A nanobody against an archaeal glyoxalase

The target is a glyoxalase from Archaea, possibly a single domain of the full protein. The site combines a helical face, rich in methionine and edged with charged residues, with neighbouring strands and loops. All structures and binding effects here come from a structure prediction model, not from experiments.

Target sequence: MKHPVYHSCVLLVEDVEKSKHFYNVVLGQKIVMDFGENLGFEGGLAIWNKDYALNLIFHENAKKLNVGTNNLEIYFETEDLDDLYERLVKENVTVIHPITEPPWGQRGFRIRDPDGHIVEFGEPMETTVRRLNMQGLSLEEIAKKSMMPMEFIKMALNKQ

Starting nanobody: QVQLQESGGGLVQAGGSLRLSCAASGSIRYIILMGWYRQAPGKEREFVAGITRSGSFMYADSVKGRFTISRDNDTVYLQMNSLKPEDTAVYYCAAFLRFPRRNSDYKFYWGQGTQVTVSS

Modelled complex:
Amino acid sequence: MKHPVYHSCVLLVEDVEKSKHFYNVVLGQKIVMDFGENLGFEGGLAIWNKDYALNLIFHENAKKLNVGTNNLEIYFETEDLDDLYERLVKENVTVIHPITEPPWGQRGFRIRDPDGHIVEFGEPMETTVRRLNMQGLSLEEIAKKSMMPMEFIKMALNKQ
Amino acid sequence: QVQLQESGGGLVQAGGSLRLSCAASGSIRYIILMGWYRQAPGKEREFVAGITRSGSFMYADSVKGRFTISRDNDTVYLQMNSLKPEDTAVYYCAAFLRFPRRNSDYKFYWGQGTQVTVSS
Repeated sequence: MKHPVYHSCVLLVEDVEKSKHFYNVVLGQKIVMDFGENLGFEGGLAIWNKDYALNLIFHENAKKLNVGTNNLEIYFETEDLDDLYERLVKENVTVIHPITEPPWGQRGFRIRDPDGHIVEFGEPMETTVRRLNMQGLSLEEIAKKSMMPMEFIKMALNKQ
Repeated sequence: QVQLQESGGGLVQAGGSLRLSCAASGSIRYIILMGWYRQAPGKEREFVAGITRSGSFMYADSVKGRFTISRDNDTVYLQMNSLKPEDTAVYYCAAFLRFPRRNSDYKFYWGQGTQVTVSS
């Protein structure tokens, strides 16, 4: 049986140059295809001019549409979570919530992109494990909290 | 689903070297750890070496200083130097997968194994 192959998720954006700057320059995402009103980043995220896209898809019905922004989120990981948060705040991005630590220990925060799409940043689990260890948790306590296998925890703590 | 393809096994004399490779395909975005296990006849499968996505690594004491694990994108290598008859086993590539978001357990996937035979 042949199934469709995932290619990309396309964000419809008001201002392509503003979104390009945000994802490429501010977030460091590599552009792999650029057609002006439509461009793609390495990993499958893409942006497309909203007005152009809606007119192409819906024709005369395009102007009747409300486009929601709270029904998906885009997830990135960074080892430098605090540094990124501070840089984004200085860029005056809309912060949904600051850096928080949920019960499993993986810190993260959420912002809005230029069009109001939810973007989440989280730390890699290796960073979480190292932080929990520095806070004094045993390997067993880290395993229970983080839900990571003991081999992963030992590797994260056994730096060479 | 992840598919693991091992290669590089074979017959070698004691003191020799072999390089195993394991190429991962499929749902590779969820892989957080890859590694090598081995199973000699009549023995339980044992950990040999592992490497995380970020490059942290660990070795079993029995292979430290002789084996080197490395990673190039979705392929993991095990360079095995100064091989001993005690290293004779079927070597299995393994991958550990987890969703980056909560509520997911982890899954372990195995390759089919590759035979390494070290003669005296």

Numbering runs sequentially along each chain and follows no antibody scheme. Each mutant is compared with the parent sequence, meaning the best design at that point.

Mutant 1. S54D/M58A alters CDR2, where Ser54 hydrogen-bonds to target Glu126 and Met58 rests against target Lys154 and Met155. By the model's reckoning, this mutant is a stronger binder than the parent sequence, and both edits are kept. Asp54 forms a salt bridge with target Arg130, despite lying near the target's acidic Glu79 and Glu126, while Ala58 still touches Met155. The new charge pair may help, but neither edit is tried alone.

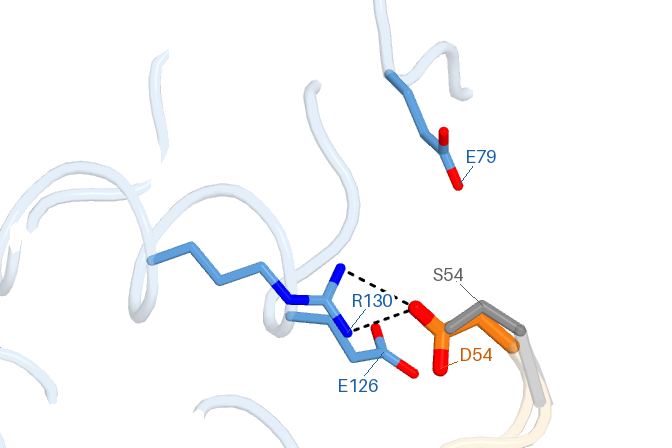
S54D beside target Glu79, Glu126 and Arg130, with the old side chain gray, the new one orange and target residues blue. These views use one predicted model apiece and draw its polar contacts as dashes; the text goes by what most predictions agree on, which may be fewer bonds.

Mutant 2. S56Y/Y106L replaces CDR2 Ser56, which hydrogen-bonds to target Arg130 and touches Met155, and CDR3 Tyr106, which grazes target Met147. Predicted affinity stands below that of the parent sequence. Tyr56 and Leu106 lie against those methionines, but the Arg130 bond disappears, as do bonds from binder Thr52 and Asp54 to target Glu126. The added nonpolar contact may not repay these polar losses.

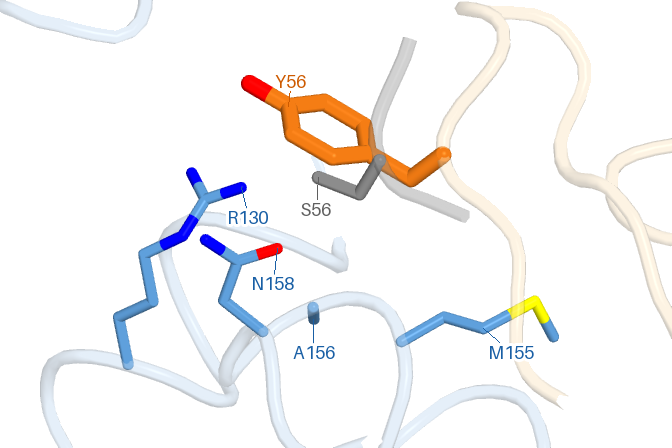
S56Y with target Arg130, Met155, Ala156 and Asn158.

Mutant 3. I32L changes a CDR1 residue that sits against target Met148 and Phe152. The computed comparison with the parent sequence comes out better, so the edit is carried forward. Leu32 keeps Met148 and trades Phe152 for target Met125. Leucine branches farther from the backbone than isoleucine, which may suit the space between the two methionines.

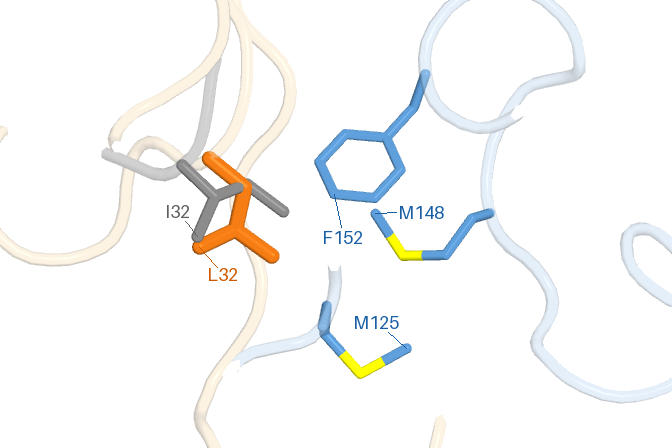
I32L with target Met125, Met148 and Phe152.

Mutant 4. R101K/F108L edits CDR3. Arg101 lies along target Tyr75 and residues 106 to 108, hydrogen-bonds with Gln106 and forms a salt bridge with Glu120; binder Phe108 touches target Pro149. Given these edits, the binder is predicted to bind far worse. Lys101 pairs with target Glu73 and Glu120 but loses the Gln106 bonds, and Leu108 finds no lasting contact. Positive charge alone may not replace arginine's flat, bond-rich tip, though either edit could be responsible.

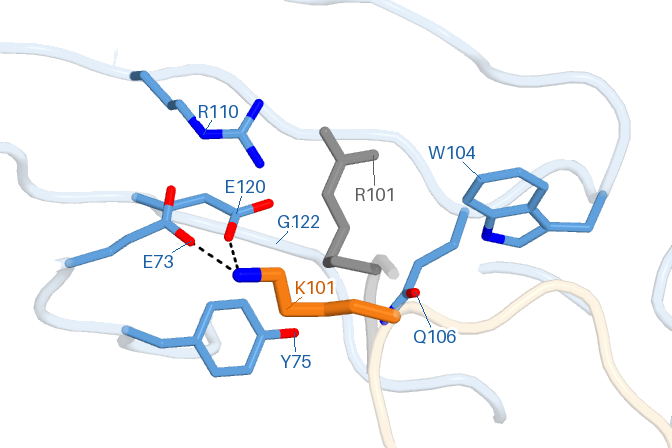
R101K with target Glu73, Tyr75, Gln106, Arg110 and Glu120.

Mutant 5. N103P replaces a CDR3 asparagine that only brushes target Trp104. The mutant is expected to bind about as avidly as the parent sequence, which stays unchanged. Pro103 settles against target Trp104 and Met147, while binder Arg101 loses contact with target Gln106. Gain and loss may cancel.

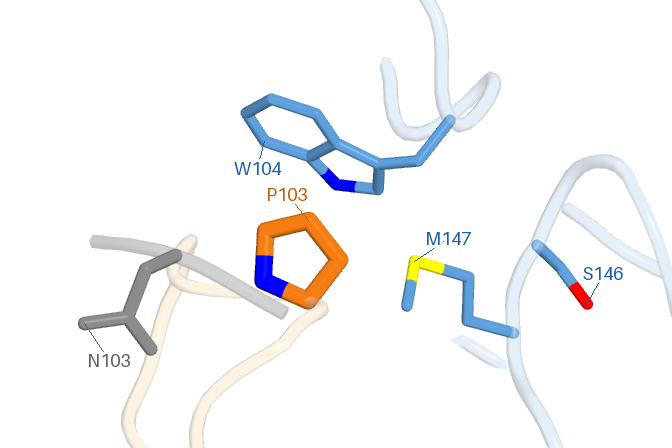
N103P with target Trp104, Ser146 and Met147, the old binder laid onto the new pose.

Mutant 6. R98L removes a CDR3 arginine that hydrogen-bonds to the backbone of target Ser146 and leans on Met148. In the prediction, this mutant binds far worse. The model cannot place it reliably, so its contacts are unknown. Leucine's side chain cannot donate a hydrogen bond, which may be part of the cause.

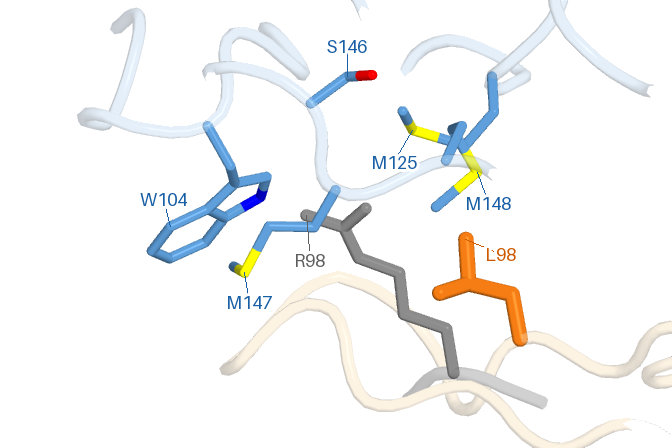
R98L with target Trp104, Met125, Ser146, Met147 and Met148.

Mutant 7. L33Y changes a CDR1 leucine touching target Phe152 and Met155. The model rates it a stronger binder than the parent sequence, and the edit is retained. Tyr33 keeps both contacts, extends to target Pro149 and Glu151, and hydrogen-bonds to that glutamate. A ring with a hydroxyl probably suits this nonpolar patch with an acidic edge.

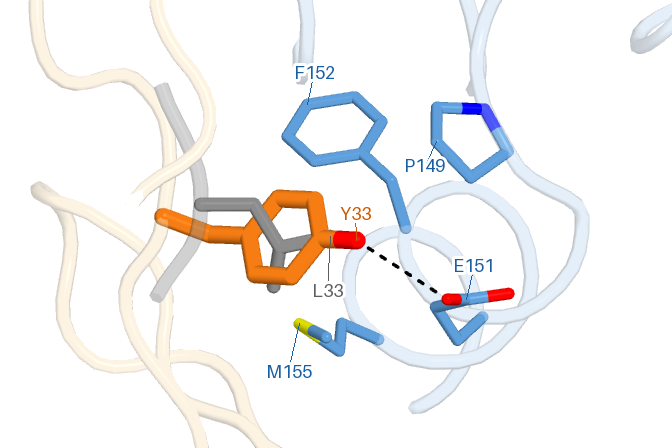
L33Y with target Pro149, Glu151, Phe152 and Met155.

Mutant 8. Y106H alters the CDR3 tyrosine that grazes target Met147. Modelled affinity falls below that of the parent sequence. His106 is just as peripheral, so its own contacts do not explain the drop. Binder Arg98 loses its bond to target Ser146, hinting that the tyrosine supports the loop's shape.

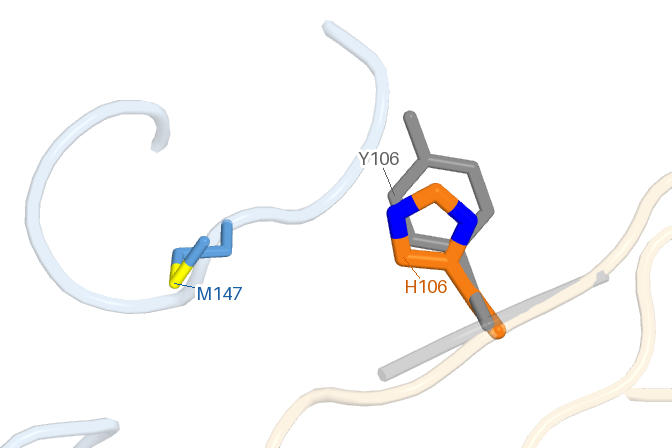
Y106H with target Met147.

Mutant 9. R98I replaces the arginine that reaches target Met148 and the Ser146 backbone. Set against the parent sequence, the predicted result is worse. Ile98 keeps Met148 but lacks the hydrogen bond, suggesting that nonpolar contact is not enough here. The contacts do not explain why leucine costs more.

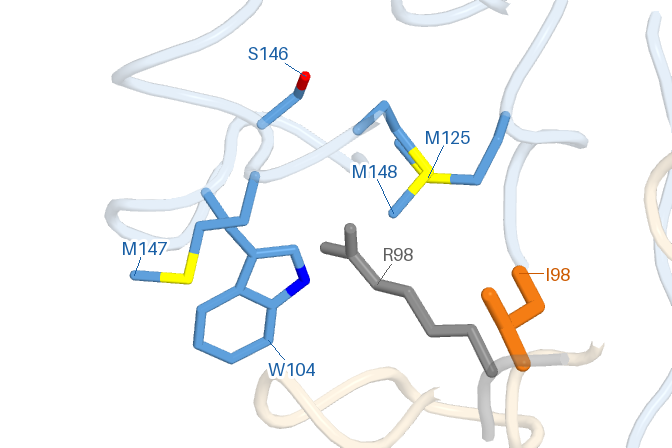
R98I with target Trp104, Met125, Ser146, Met147 and Met148.

Mutant 10. S56G removes the CDR2 hydroxyl bonded to target Arg130. With this edit, the binder is expected to bind worse. Gly56 only skims target Met155, Asn158 and Lys159. Binder Asp54 gains a salt bridge with Lys159, apparently too little to offset the lost bond or a more flexible loop.

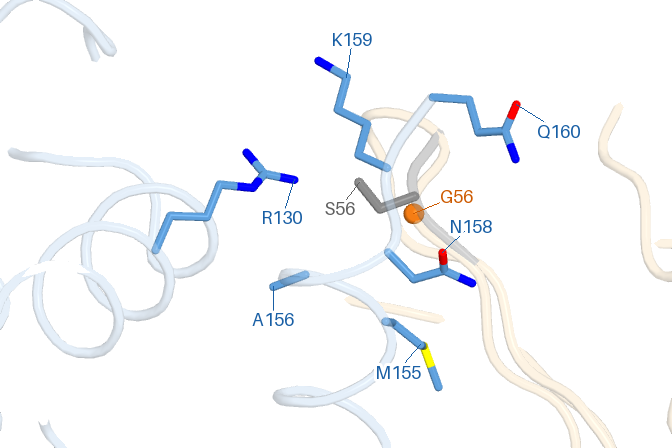
S56G with target Arg130, Met155, Asn158 and Lys159.

Mutant 11. R98H puts a ring in place of the arginine contacting target Ser146 and Met148. The model suggests it should bind less avidly than the parent sequence. His98 touches target Met125 and Met148 but misses Ser146. Like leucine and isoleucine, histidine probably lacks the reach to make arginine's bond.

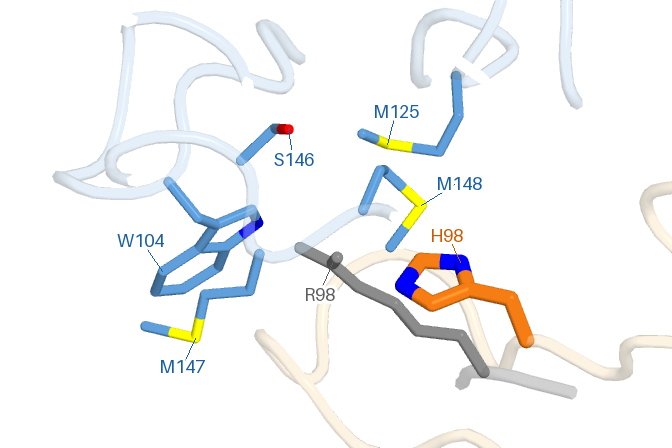
R98H with target Met125, Ser146 and Met148.

Mutant 12. R101Y replaces the arginine bonded to target Gln106 and Glu120, which now also touches Gly122. This mutant is computed to bind far worse. Tyr101 touches only target Tyr75 and Glu120, with neither the salt bridge nor the Gln106 bonds. A neutral ring seems a poor match for this polar site, even though it removes a like charge near target Arg110.

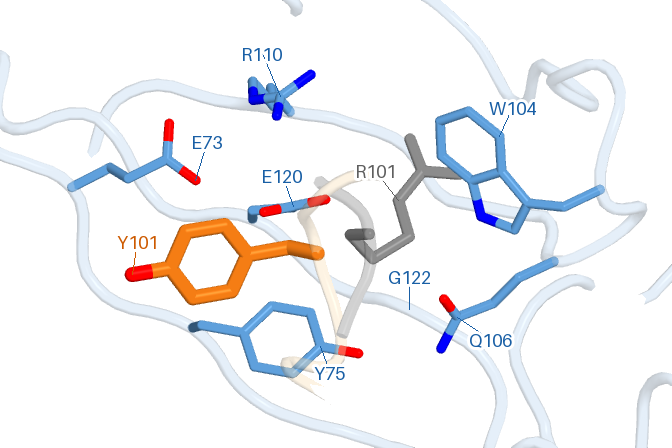
R101Y with target Tyr75, Gln106, Arg110, Glu120 and Gly122.

Mutant 13. G50R/P100T changes CDR2 Gly50, marginally in contact with target Met155, and CDR3 Pro100, which rests on target Tyr75. By the model's estimate, it is a far weaker binder than the parent sequence. No dependable binding arrangement emerges. Arginine may crowd the helix, or threonine may loosen CDR3; the two effects cannot be separated.

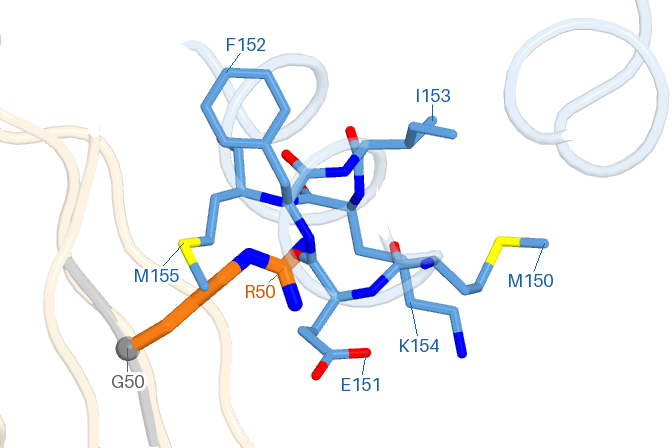
G50R with target Met150 through Met155, the mutant laid onto the earlier design's pose.

Mutant 14. P100K replaces the proline against target Tyr75. Computed affinity is below that of the parent sequence. Lys100 has no persistent partner, and binder Arg98 and Arg101 lose bonds to target Ser146 and Gln106, respectively. Proline's rigid ring probably helps position both arginines.

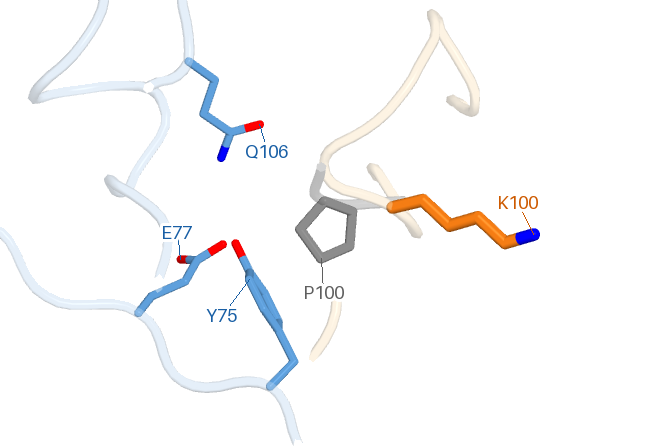
P100K with target Tyr75, Glu77 and Gln106.

Mutant 15. S56T/Y106H changes the serine bonded to target Arg130 and the tyrosine skimming target Met147. The modelled comparison with the parent sequence is unfavorable. Thr56 bonds instead to the backbone of target Met155, His106 stays peripheral, and binder Arg98 again releases target Ser146. Y106H is a predicted loss by itself, so threonine's share is unclear.

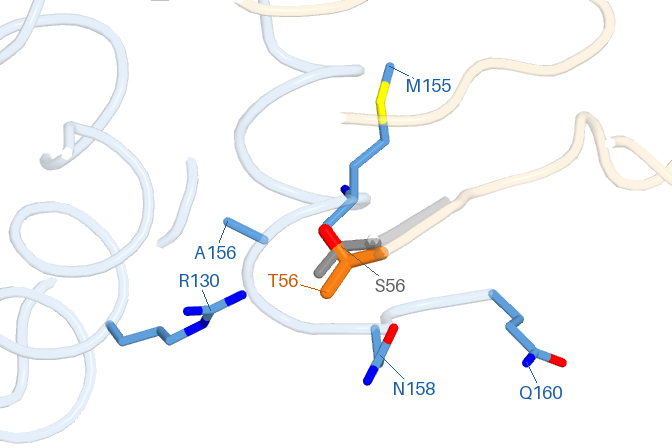
S56T with target Arg130, Met155 and Asn158.

Mutant 16. R101P replaces the arginine stretching from target Tyr75 to Gln106 and Glu120. The prediction is that the binder will then bind far worse. Pro101 retains only Tyr75, and binder Pro100 loses its own contact there. Proline has neither a charge nor a backbone NH, which likely leaves this polar site without a partner.

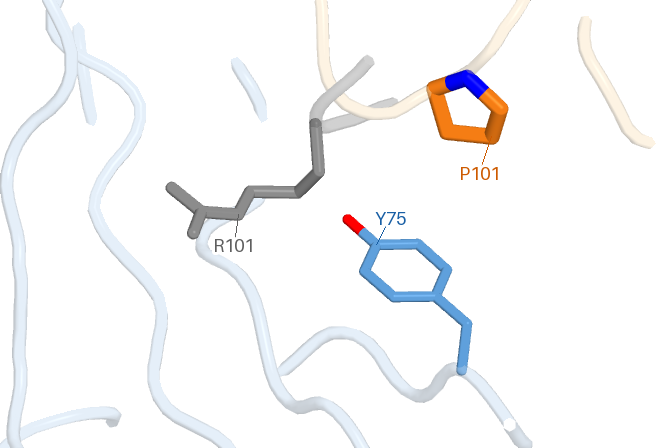
R101P with target Tyr75, the old binder laid onto the new pose.

Mutant 17. S56G/F57T edits CDR2 Ser56, bonded to target Arg130, and Phe57, which touches target Gln160 and bonds through its backbone to Asn158. The mutant is expected to bind about as avidly as the parent sequence and is not kept. Thr57 adds a backbone-to-backbone bond with Asn158, and binder Asp54 again pairs with target Lys159. Since S56G alone is a predicted loss, F57T appears to compensate, perhaps through the added bond.

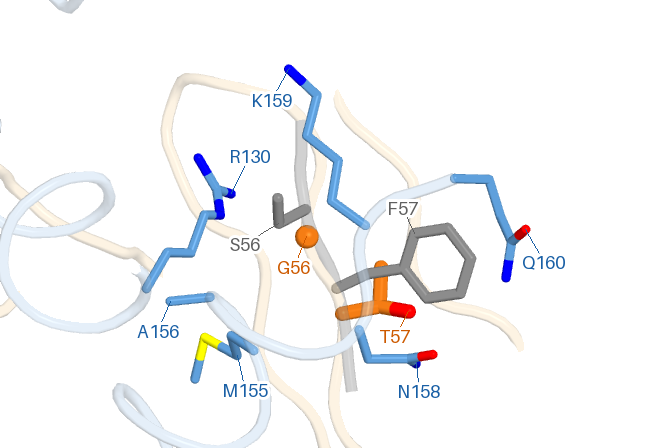
S56G/F57T with target Arg130, Met155, Asn158, Lys159 and Gln160.

The best design overall is mutant 7, carrying I32L/L33Y/S54D/M58A. It is predicted to bind far better than the starting nanobody, and its interface is modelled with confidence.

Final sequence: QVQLQESGGGLVQAGGSLRLSCAASGSIRYILYMGWYRQAPGKEREFVAGITRDGSFAYADSVKGRFTISRDNDTVYLQMNSLKPEDTAVYYCAAFLRFPRRNSDYKFYWGQGTQVTVSS

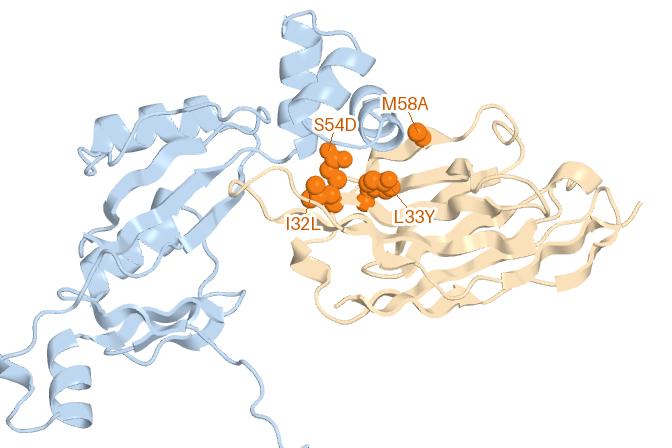
The final complex, with the target pale blue, the binder pale orange and side chains that differ from the start as orange spheres.

On the helical face, the predictions favor binder Leu32 against target Met125 and Met148, and Tyr33 spanning Pro149 to Met155 while bonding to Glu151. Binder Tyr37, Phe47, Phe96 and Phe108 add further aromatic contact. In CDR2 they favor Asp54 together with a small residue at 58, and Ser56 facing target Arg130, although Gly56 is tolerated alongside Thr57.

In CDR3 they favor two arginines: Arg98 for the target's Ser146 backbone, and Arg101 for its Gln106 and Glu120. Binder Pro100 and Tyr106 appear to support that arrangement, while position 103 tolerates proline. The changes to avoid are replacing either arginine, disturbing the residues that seem to position them, and giving up the CDR2 hydrogen bonds without compensation.